Scientist: The target is a DUF4351 domain-containing protein from Cyanophyceae: MDELGNIRSLPLWVALMVLTTVAEEQAPAEARYLLTRTHQEVSSEASHAIIEMITTIMVYKFEQLSRKEVESMLGITLKETRVYREIKEEGREEATVNLVIRQLTKRFGELSEEMRSSISSLPLPVLEDLSEALLDFTSLADLQAWMAAR

The starting design is an 82-residue minibinder: HNWANLSPRERRRRARRIAEIRRIIRLFRYIASILERLMNADLAEMVASGEITAAEAERAKREFRRQRRIYMRGYYRMLRAQ

Computed backbone of the complex, before any changes:
């Protein structure tokens, strides 16, 4: 507990990040503490997302426990959550953007900041389409045409 | 003999510990990324409402990034120690 800092003395956003690192024995108590603190300090809209995230962290930390066992541990009832799906999709999005940019850079040289930003802002389905289409590009003009046709 | 070789059980135990540390690193990175976005949006709203200053918001962002680096370095040290 004290080795990585006291989670209860940290600002809320830092404490939530540190929850992923808390020892398994202490994690349920800290998660319940953070659920209560979130209810008190965060608006109802952001509160929902954070509560789902705390739950998702606990499901990942206790891979030997079922989702229902985690729900019981925390005293809450969960649906399959939008936050859980968003966390998984976010990791996939980041990886896809990085791969696409790396391949385009290797083949056609450094991309402008405008083009990098445009690619980074594409929805995941469009990014996946681009990752396939770029195999047929012969120049940056092909990329620009492809982007314009979207 | 004792100093040179790990038993099959010791090798399996070490491999499981390495995999566990790698899993924690992946989880930490994904969660920290999402939290940073949520935090930045919340801080921006608080600045707009006058609840905090822009300087206070920037200090909070820097502290979050500082803590992320500390924990990441700690986990990579643990991984190297295996």
């Amino acid at each position: 507990m004290d080795e990585l800092g006291n989670i209860r003395s940290l600002p809320l956003w830092v404490a939530l990040m540190v929850l992923t690192t808390v020892a398994e024995e202490q994690a349920p108590a800290e998660a319940r503490y953070l659920l209560t603190r979130t209810h008190q300090e965060v608006s109802s809209e952001a509160s929902h997302a954070i509560i789902e995230m705390i739950t998702t962290i606990m499901v990942y930390k206790f891979e030997q426990l079922s989702r229902k066992e985690v729900e019981s541990m925390l005293g809450i009832t969960l649906k399959e959550t939008r936050v859980y799906r968003e966390i998984k999709e976010e990791g996939r999005e980041e990886a896809t953007v990085n791969l696409v940019i790396r391949q385009l850079t290797k083949r056609f040289g450094e991309l402008s900041e405008e083009m990098r930003s445009s690619i980074s802002s594409l929805p995941l389905p469009v990014l996946e389409d681009l990752s396939e289409a770029l195999l047929d590009f012969t120049s940056l003009a092909d990329l620009q045409a492809w982007m314009a046709a979207r | 003999h004792n100093w040179a070789n790990l038993s099959p059980r010791e090798r399996r135990r070490r491999a499981r510990r390495i995999a566990e540390i790698r899993r924690i690193i992946r989880l930490f990175r994904y969660i920290a990324s999402i939290l940073e976005r949520l935090m930045n949006a919340d801080l921006a709203e608080m600045v707009a409402s006058g609840e905090i200053t822009a300087a206070e918001a920037e200090r909070a962002k820097r502290e979050f990034r500082r803590q992320r680096r500390i924990y990441m370095r700690g986990y990579y040290r643990m991984l190297r120690a295996q």

Where do they meet?

Colleague: All the structures and binding effects here come from computation, not measurement. Two binder helices lie against a mostly helical, nonpolar target surface that includes Trp13, Val14, Met17, Thr20, Met53, Ile57 and Tyr60. The first contributes a stripe including Leu27, Phe28, Ile31, Leu35, Leu38 and Met39, while the second brings Phe64 and Tyr71. At one edge, binder Arg23 forms a salt bridge with target Glu63.

Scientist: Call the best design so far the parent. Does F28N/M39E weaken or strengthen its grip?

Colleague: It weakens the predicted grip. In the parent, Phe28 rests against target Met17 and Thr21, and Met39 against target Trp13. Polar replacements plausibly suit those greasy partners poorly, but the variant cannot be placed reliably, so that is an inference.

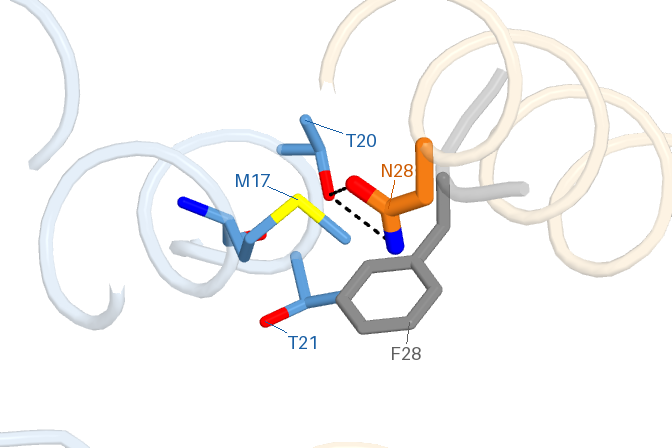
F28N near target Met17, Thr20 and Thr21, with the old side chain gray, the new one orange and target residues blue. In every panel, a dashed line is a polar contact in that particular model; only those that persist from model to model count as bonds in the text.

Scientist: Is I31L/I34F likely to reinforce the interaction?

Colleague: No, it likely undermines it. Binder Ile31 fits among target Thr20, Met53 and Ile57, and binder Ile34 meets target Met53 and Ile87. Both substitutions remain hydrophobic, suggesting a problem of shape or bulk, though the new contacts are uncertain.

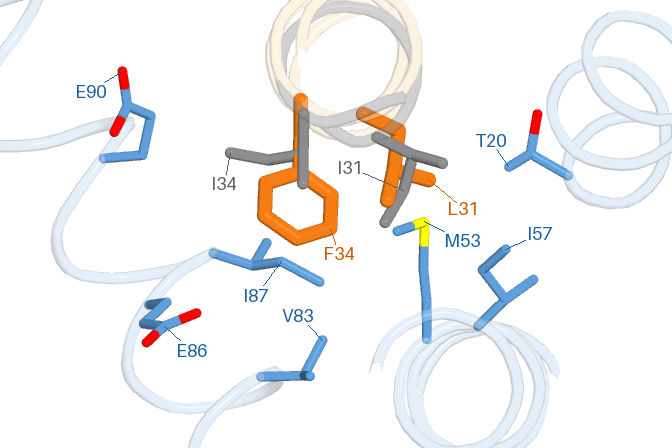
I31L/I34F laid onto the parent's pose, near target Thr20, Met53, Ile57 and Ile87.

Scientist: What does L27M/R37E mean for target engagement?

Colleague: Probably weaker engagement. Binder Leu27 lies against target Thr20 and Tyr60, while binder Arg37 has no consistent partner. Methionine adds flexibility and glutamate reverses a charge, but without a dependable structure the cause stays open.

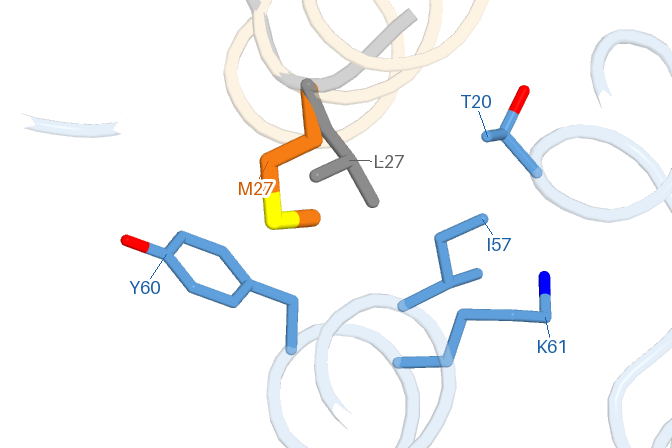
L27M laid onto the parent's pose, near target Thr20, Ile57, Tyr60 and Lys61.

Scientist: Does the F28M/F64Y variant bind more tightly than the parent?

Colleague: No, predicted binding is far weaker. The ring that meets target Met17 and Thr21 is removed, and binder Phe64 acquires a hydroxyl beside target Trp13, Val14 and Met17. Either could disturb nonpolar packing, but the new arrangement is unresolved.

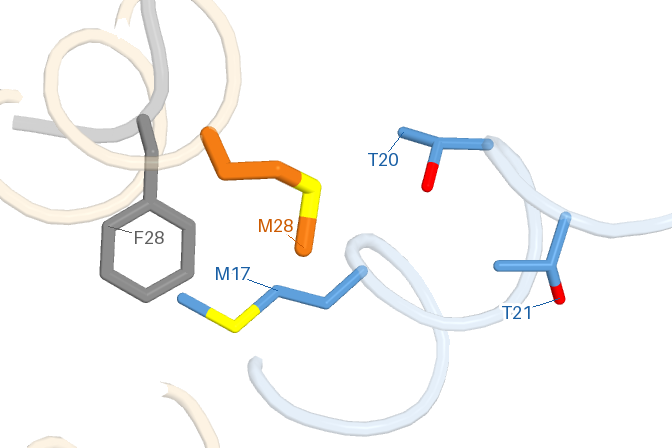
F28M beside target Met17, Thr20 and Thr21.

Scientist: Briefly, how does F64L/Y71L change binding?

Colleague: It leaves computed binding about as is, in a different pose. Of Phe64's target partners, binder Leu64 keeps only Trp13. Binder Tyr71 touches target Leu4 and Val18 and hydrogen-bonds to the Leu4 backbone, whereas Leu71 covers target Trp13, Val14 and Met17, perhaps compensating. The parent stays.

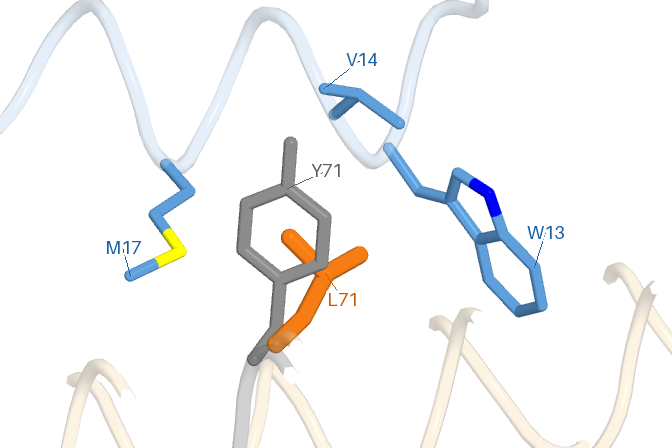
Y71L near target Trp13, Val14 and Met17, with the old binder laid onto the new pose.

Scientist: Does I24Q/M39Y loosen or tighten the grip?

Colleague: It is predicted to loosen it. Binder Ile24 only grazes target Thr20, while binder Met39 leans on target Trp13. A rigid tyrosine may fit that indole less readily than methionine, but no trustworthy pose confirms this, and the glutamine may contribute.

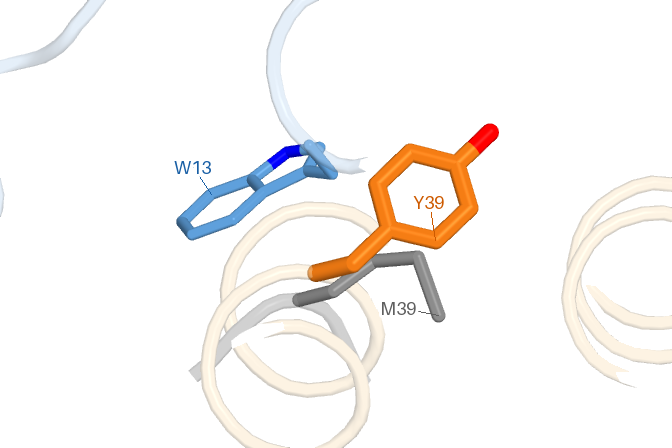
M39Y laid onto the parent's pose, beside target Trp13.

Scientist: Is the interaction likely to be reinforced by D42E/Q67V?

Colleague: Yes, likely reinforced. Binder Glu42 keeps aspartate's contact with target Trp13 and adds hydrogen bonds to the backbone and side chain of target Ser43, presumably through its longer reach. Binder Gln67 meets only target Val14, whereas nonpolar Val67 also engages target Leu4 and Met17. Either could help, and both carry forward.

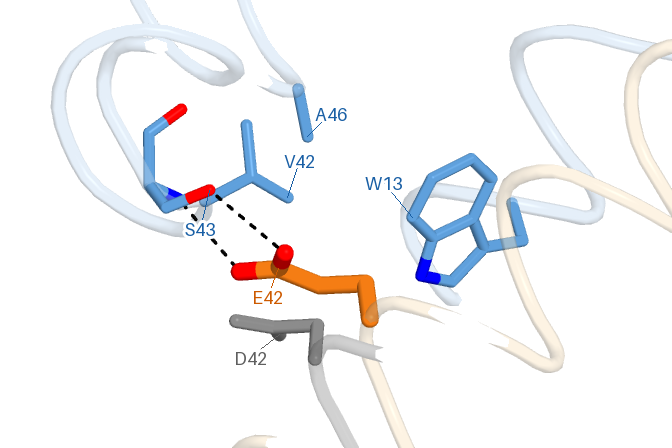
D42E with target Trp13, Val42, Ser43 and Ala46.

Scientist: Predict the consequence of L38V/G74M for engagement.

Colleague: Probably no change. Binder Val38 retains target Trp13 and Ala49 and adds Ala46. Binder Met74 settles against target Met1, which glycine hardly reaches, but the pose shifts and binder Tyr71 loses its contact with that methionine. The changes may cancel, and neither substitution is kept.

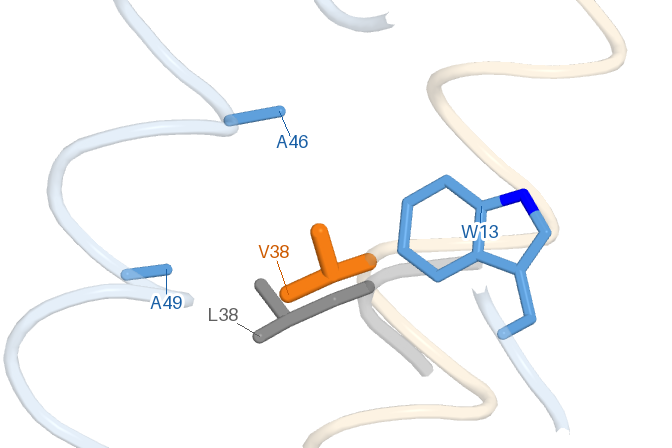
L38V with target Trp13, Ala46 and Ala49.

Scientist: Does R23V/E63M bind more tightly than the parent?

Colleague: No, modelled binding is far weaker. Binder Arg23 lies against target Tyr60 and pairs with target Glu63. Short, uncharged valine does neither, only brushing target Glu94 in a shifted pose. The binder's own position 63 stays peripheral, near target Val14, so losing arginine is the likelier cause, though this step does not isolate it.

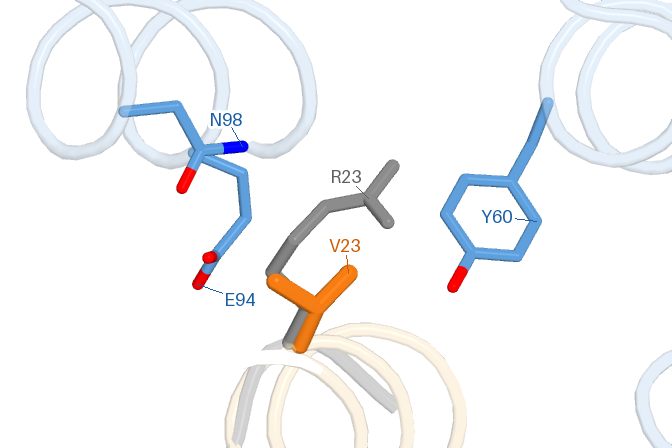
R23V near target Tyr60, Glu94 and Asn98, with the old binder laid onto the new pose.

Scientist: How does R68W/Y71I change binding?

Colleague: Predicted binding stays much the same, so the parent stands. Binder Trp68 contacts target Met17 as arginine does. Binder Ile71 keeps tyrosine's target partners Met1, Leu4, Val18 and Thr21 and adds Met17, suggesting that a ring is optional there. Target Thr20 meanwhile trades binder Ile31 for Phe28.

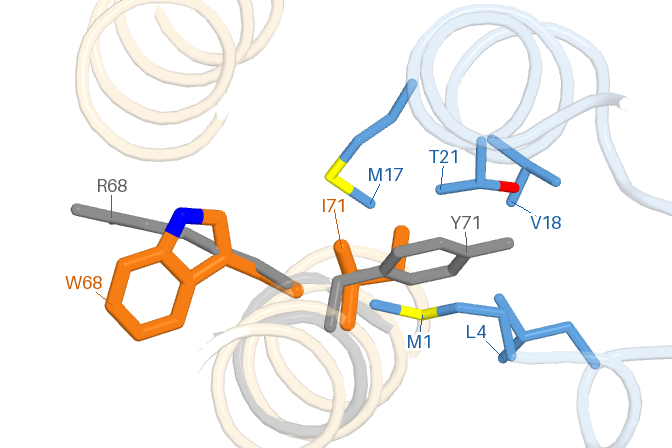
R68W/Y71I near target Met1, Leu4, Met17, Val18 and Thr21, with the old binder laid onto the new pose.

Scientist: Does A32S/G74A weaken or strengthen the grip?

Colleague: Neither, the computed grip is essentially unchanged. Binder Ser32 touches target Met17 as alanine does, probably because it too is small. Binder position 74 gives up only a glancing contact with target Met1. Neither substitution carries forward.

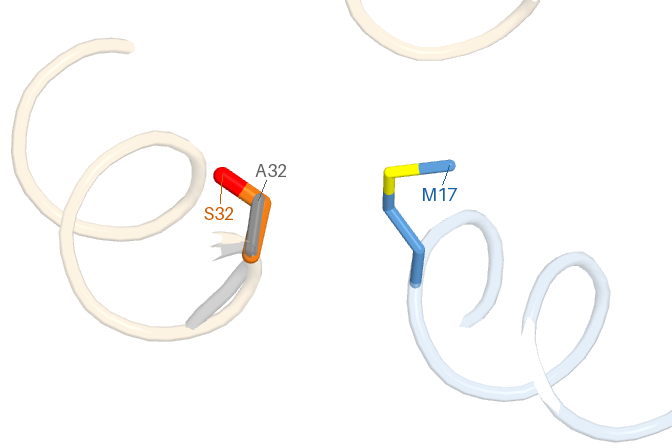
A32S beside target Met17.

Scientist: Is E63P/G74K likely to reinforce the interaction?

Colleague: No, it is likely left as is, and the parent remains. Binder position 63 still skims target Val14, and binder position 74 grazes target Glu3 instead of Met1. Binder Glu42 loses its bond to the target Ser43 backbone, and binder Tyr71 loses target Met1. The contacts don't explain why those losses are tolerated.

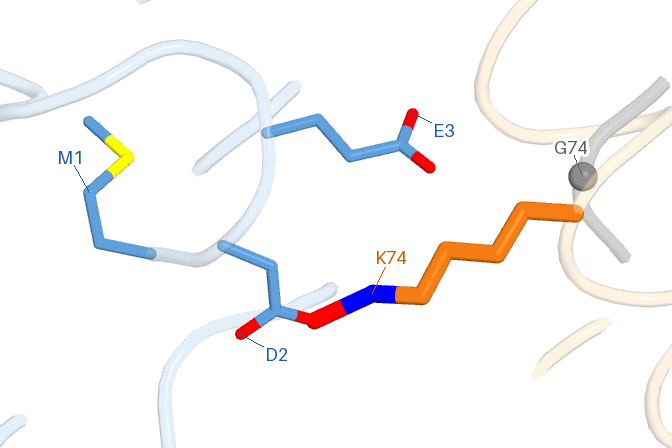
G74K near target Met1, Asp2 and Glu3.

Scientist: What should L27F/E45R do to engagement?

Colleague: Probably strengthen it. Binder Phe27 keeps leucine's target partners Thr20 and Tyr60, and its broader ring reaches Ile57. Binder Arg45 brushes target Ser43, where glutamate has no lasting contact. Binder Tyr30, Ile34 and Arg37 also pick up target Gly91, Ile87 and Glu90, respectively, so the benefit may be distributed. This becomes the parent.

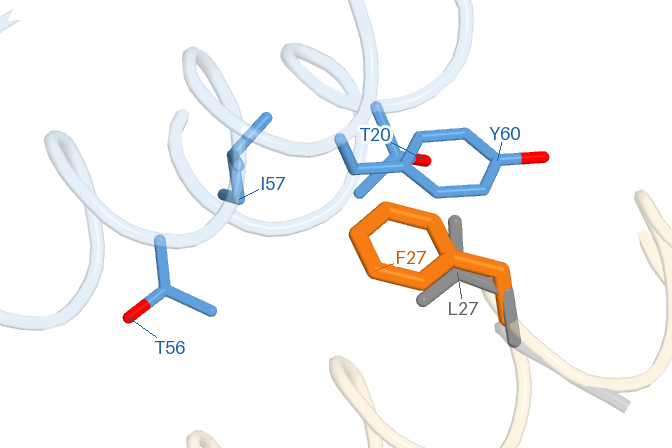
L27F near target Thr20, Thr56, Ile57 and Tyr60, with the old binder laid onto the new pose.

Scientist: Does R26N/I34N bind more tightly than that parent?

Colleague: Yes, it is predicted to. Binder Arg26 sits near target Arg102, so neutral Asn26, which has no regular partner, may relieve repulsion. Binder Asn34 keeps target Met53 but gives up Ile87 and Lys88. The new contacts of binder Tyr30 and Arg37 disappear too, and binder Phe27 trades target Thr20 for Thr56. Charge relief might outweigh the lost packing, but the effects aren't separated. Both substitutions carry forward.

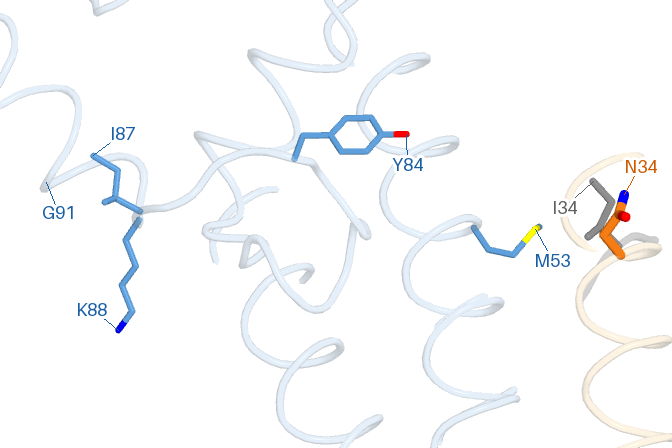
I34N near target Met53, Tyr84, Ile87, Lys88 and Gly91.

Scientist: How does E63Y/F64Y change binding?

Colleague: It leaves expected binding as is, and isn't kept. Binder Tyr63 sits more fully against target Pro11 and Val14 than glutamate does, and binder Tyr64 preserves the contacts with target Trp13, Val14 and Met17. That tolerance points toward F28M as the trouble in F28M/F64Y, although the parent and accompanying substitution differ.

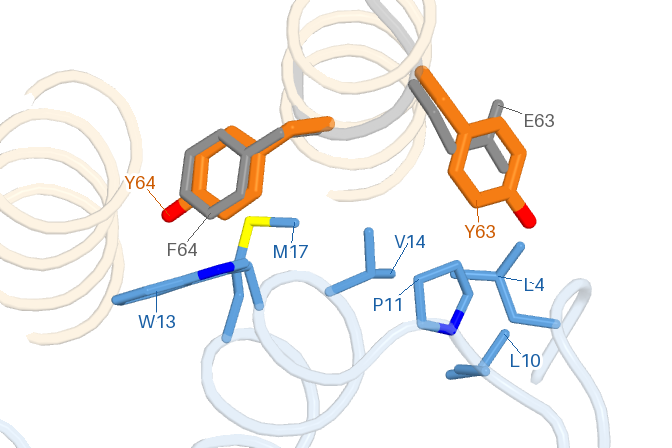
E63Y/F64Y near target Pro11, Trp13, Val14 and Met17.

Scientist: Does F28L/L38A weaken or strengthen the grip?

Colleague: It weakens the modelled grip. Binder position 28 moves from target Met17 to Thr20, and binder Ala38 keeps target Trp13 but loses Ala49. Binder Arg23 loses its salt bridge, and binder Ile31 and Ala32 lose target Met53 and Met17, respectively. New contacts from binder Ile31 to target Thr56 and binder Glu42 to target Ser43 apparently don't compensate.

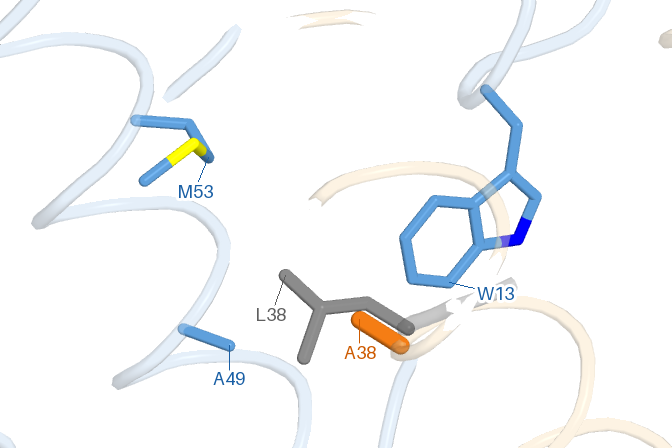
L38A with target Trp13, Ala49 and Met53.

Scientist: Is the interaction likely to be reinforced by F27L/L38A?

Colleague: No, likely left as is, so the parent stays. Binder Leu27 keeps target Tyr60 but loses Thr56 and Ile57, and binder Ala38 again loses target Ala49. Binder Phe28, Tyr30 and Ile31 may compensate by gaining target Thr20, Met53 and Thr56, respectively. Since L38A is tolerated here, F28L looks the likelier liability in the previous step.

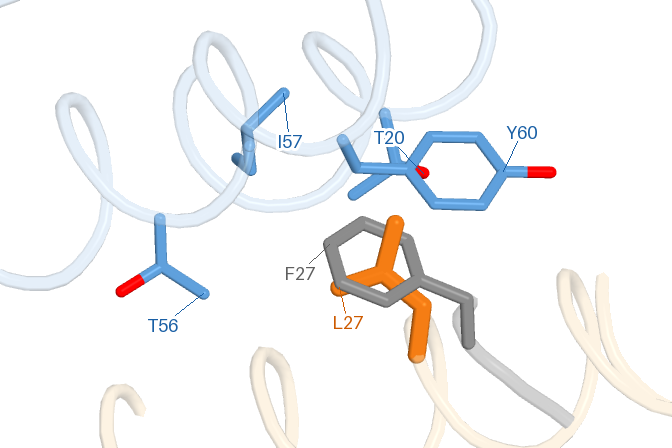
F27L with target Thr20, Thr56, Ile57 and Tyr60.

Scientist: Which design comes out best overall?

Colleague: The one carrying R26N/L27F/I34N/D42E/E45R/Q67V. It has a confidently modelled interface and is predicted to bind far better than the start. Its sequence is: HNWANLSPRERRRRARRIAEIRRIINFFRYIASNLERLMNAELARMVASGEITAAEAERAKREFRRVRRIYMRGYYRMLRAQ

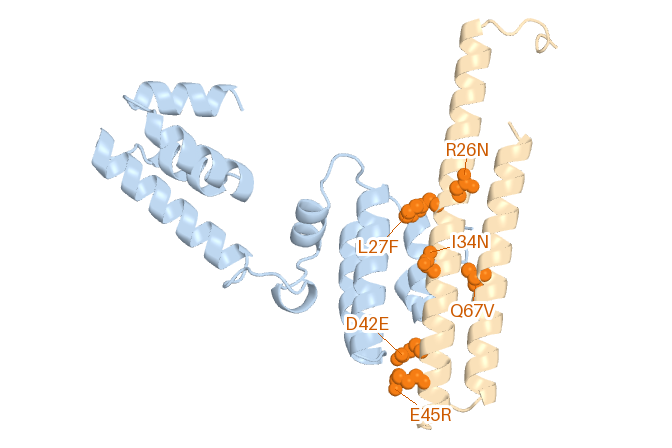
The whole final complex, with the target pale blue, the binder pale orange and side chains that differ from the start as orange spheres.

Scientist: What does this target want from a binder?

Colleague: The predictions favor a hydrophobic face over target Trp13, Met17, Met53 and Ile57, built from binder Phe28, Ile31, Leu35, Met39 and Phe64. Every variant replacing Phe28, Ile31 or Met39 fares worse, though always with another substitution, and the case for Leu35 rests on contacts alone. Binder position 27 accepts phenylalanine or leucine against target Tyr60, while binder positions 38, 64 and 71 tolerate several largely nonpolar shapes.

Around that face, they favor binder Arg23 pairing with target Glu63, binder Glu42 reaching target Ser43, and a compact nonpolar Val67 beside target Leu4 and Val14. They also favor asparagine at binder positions 26 and 34 together. They argue against removing the Arg23 salt bridge, giving up the Phe28 ring or placing positive charge near target Arg102, and they show no clear reward for extra packing at binder positions 63 and 74.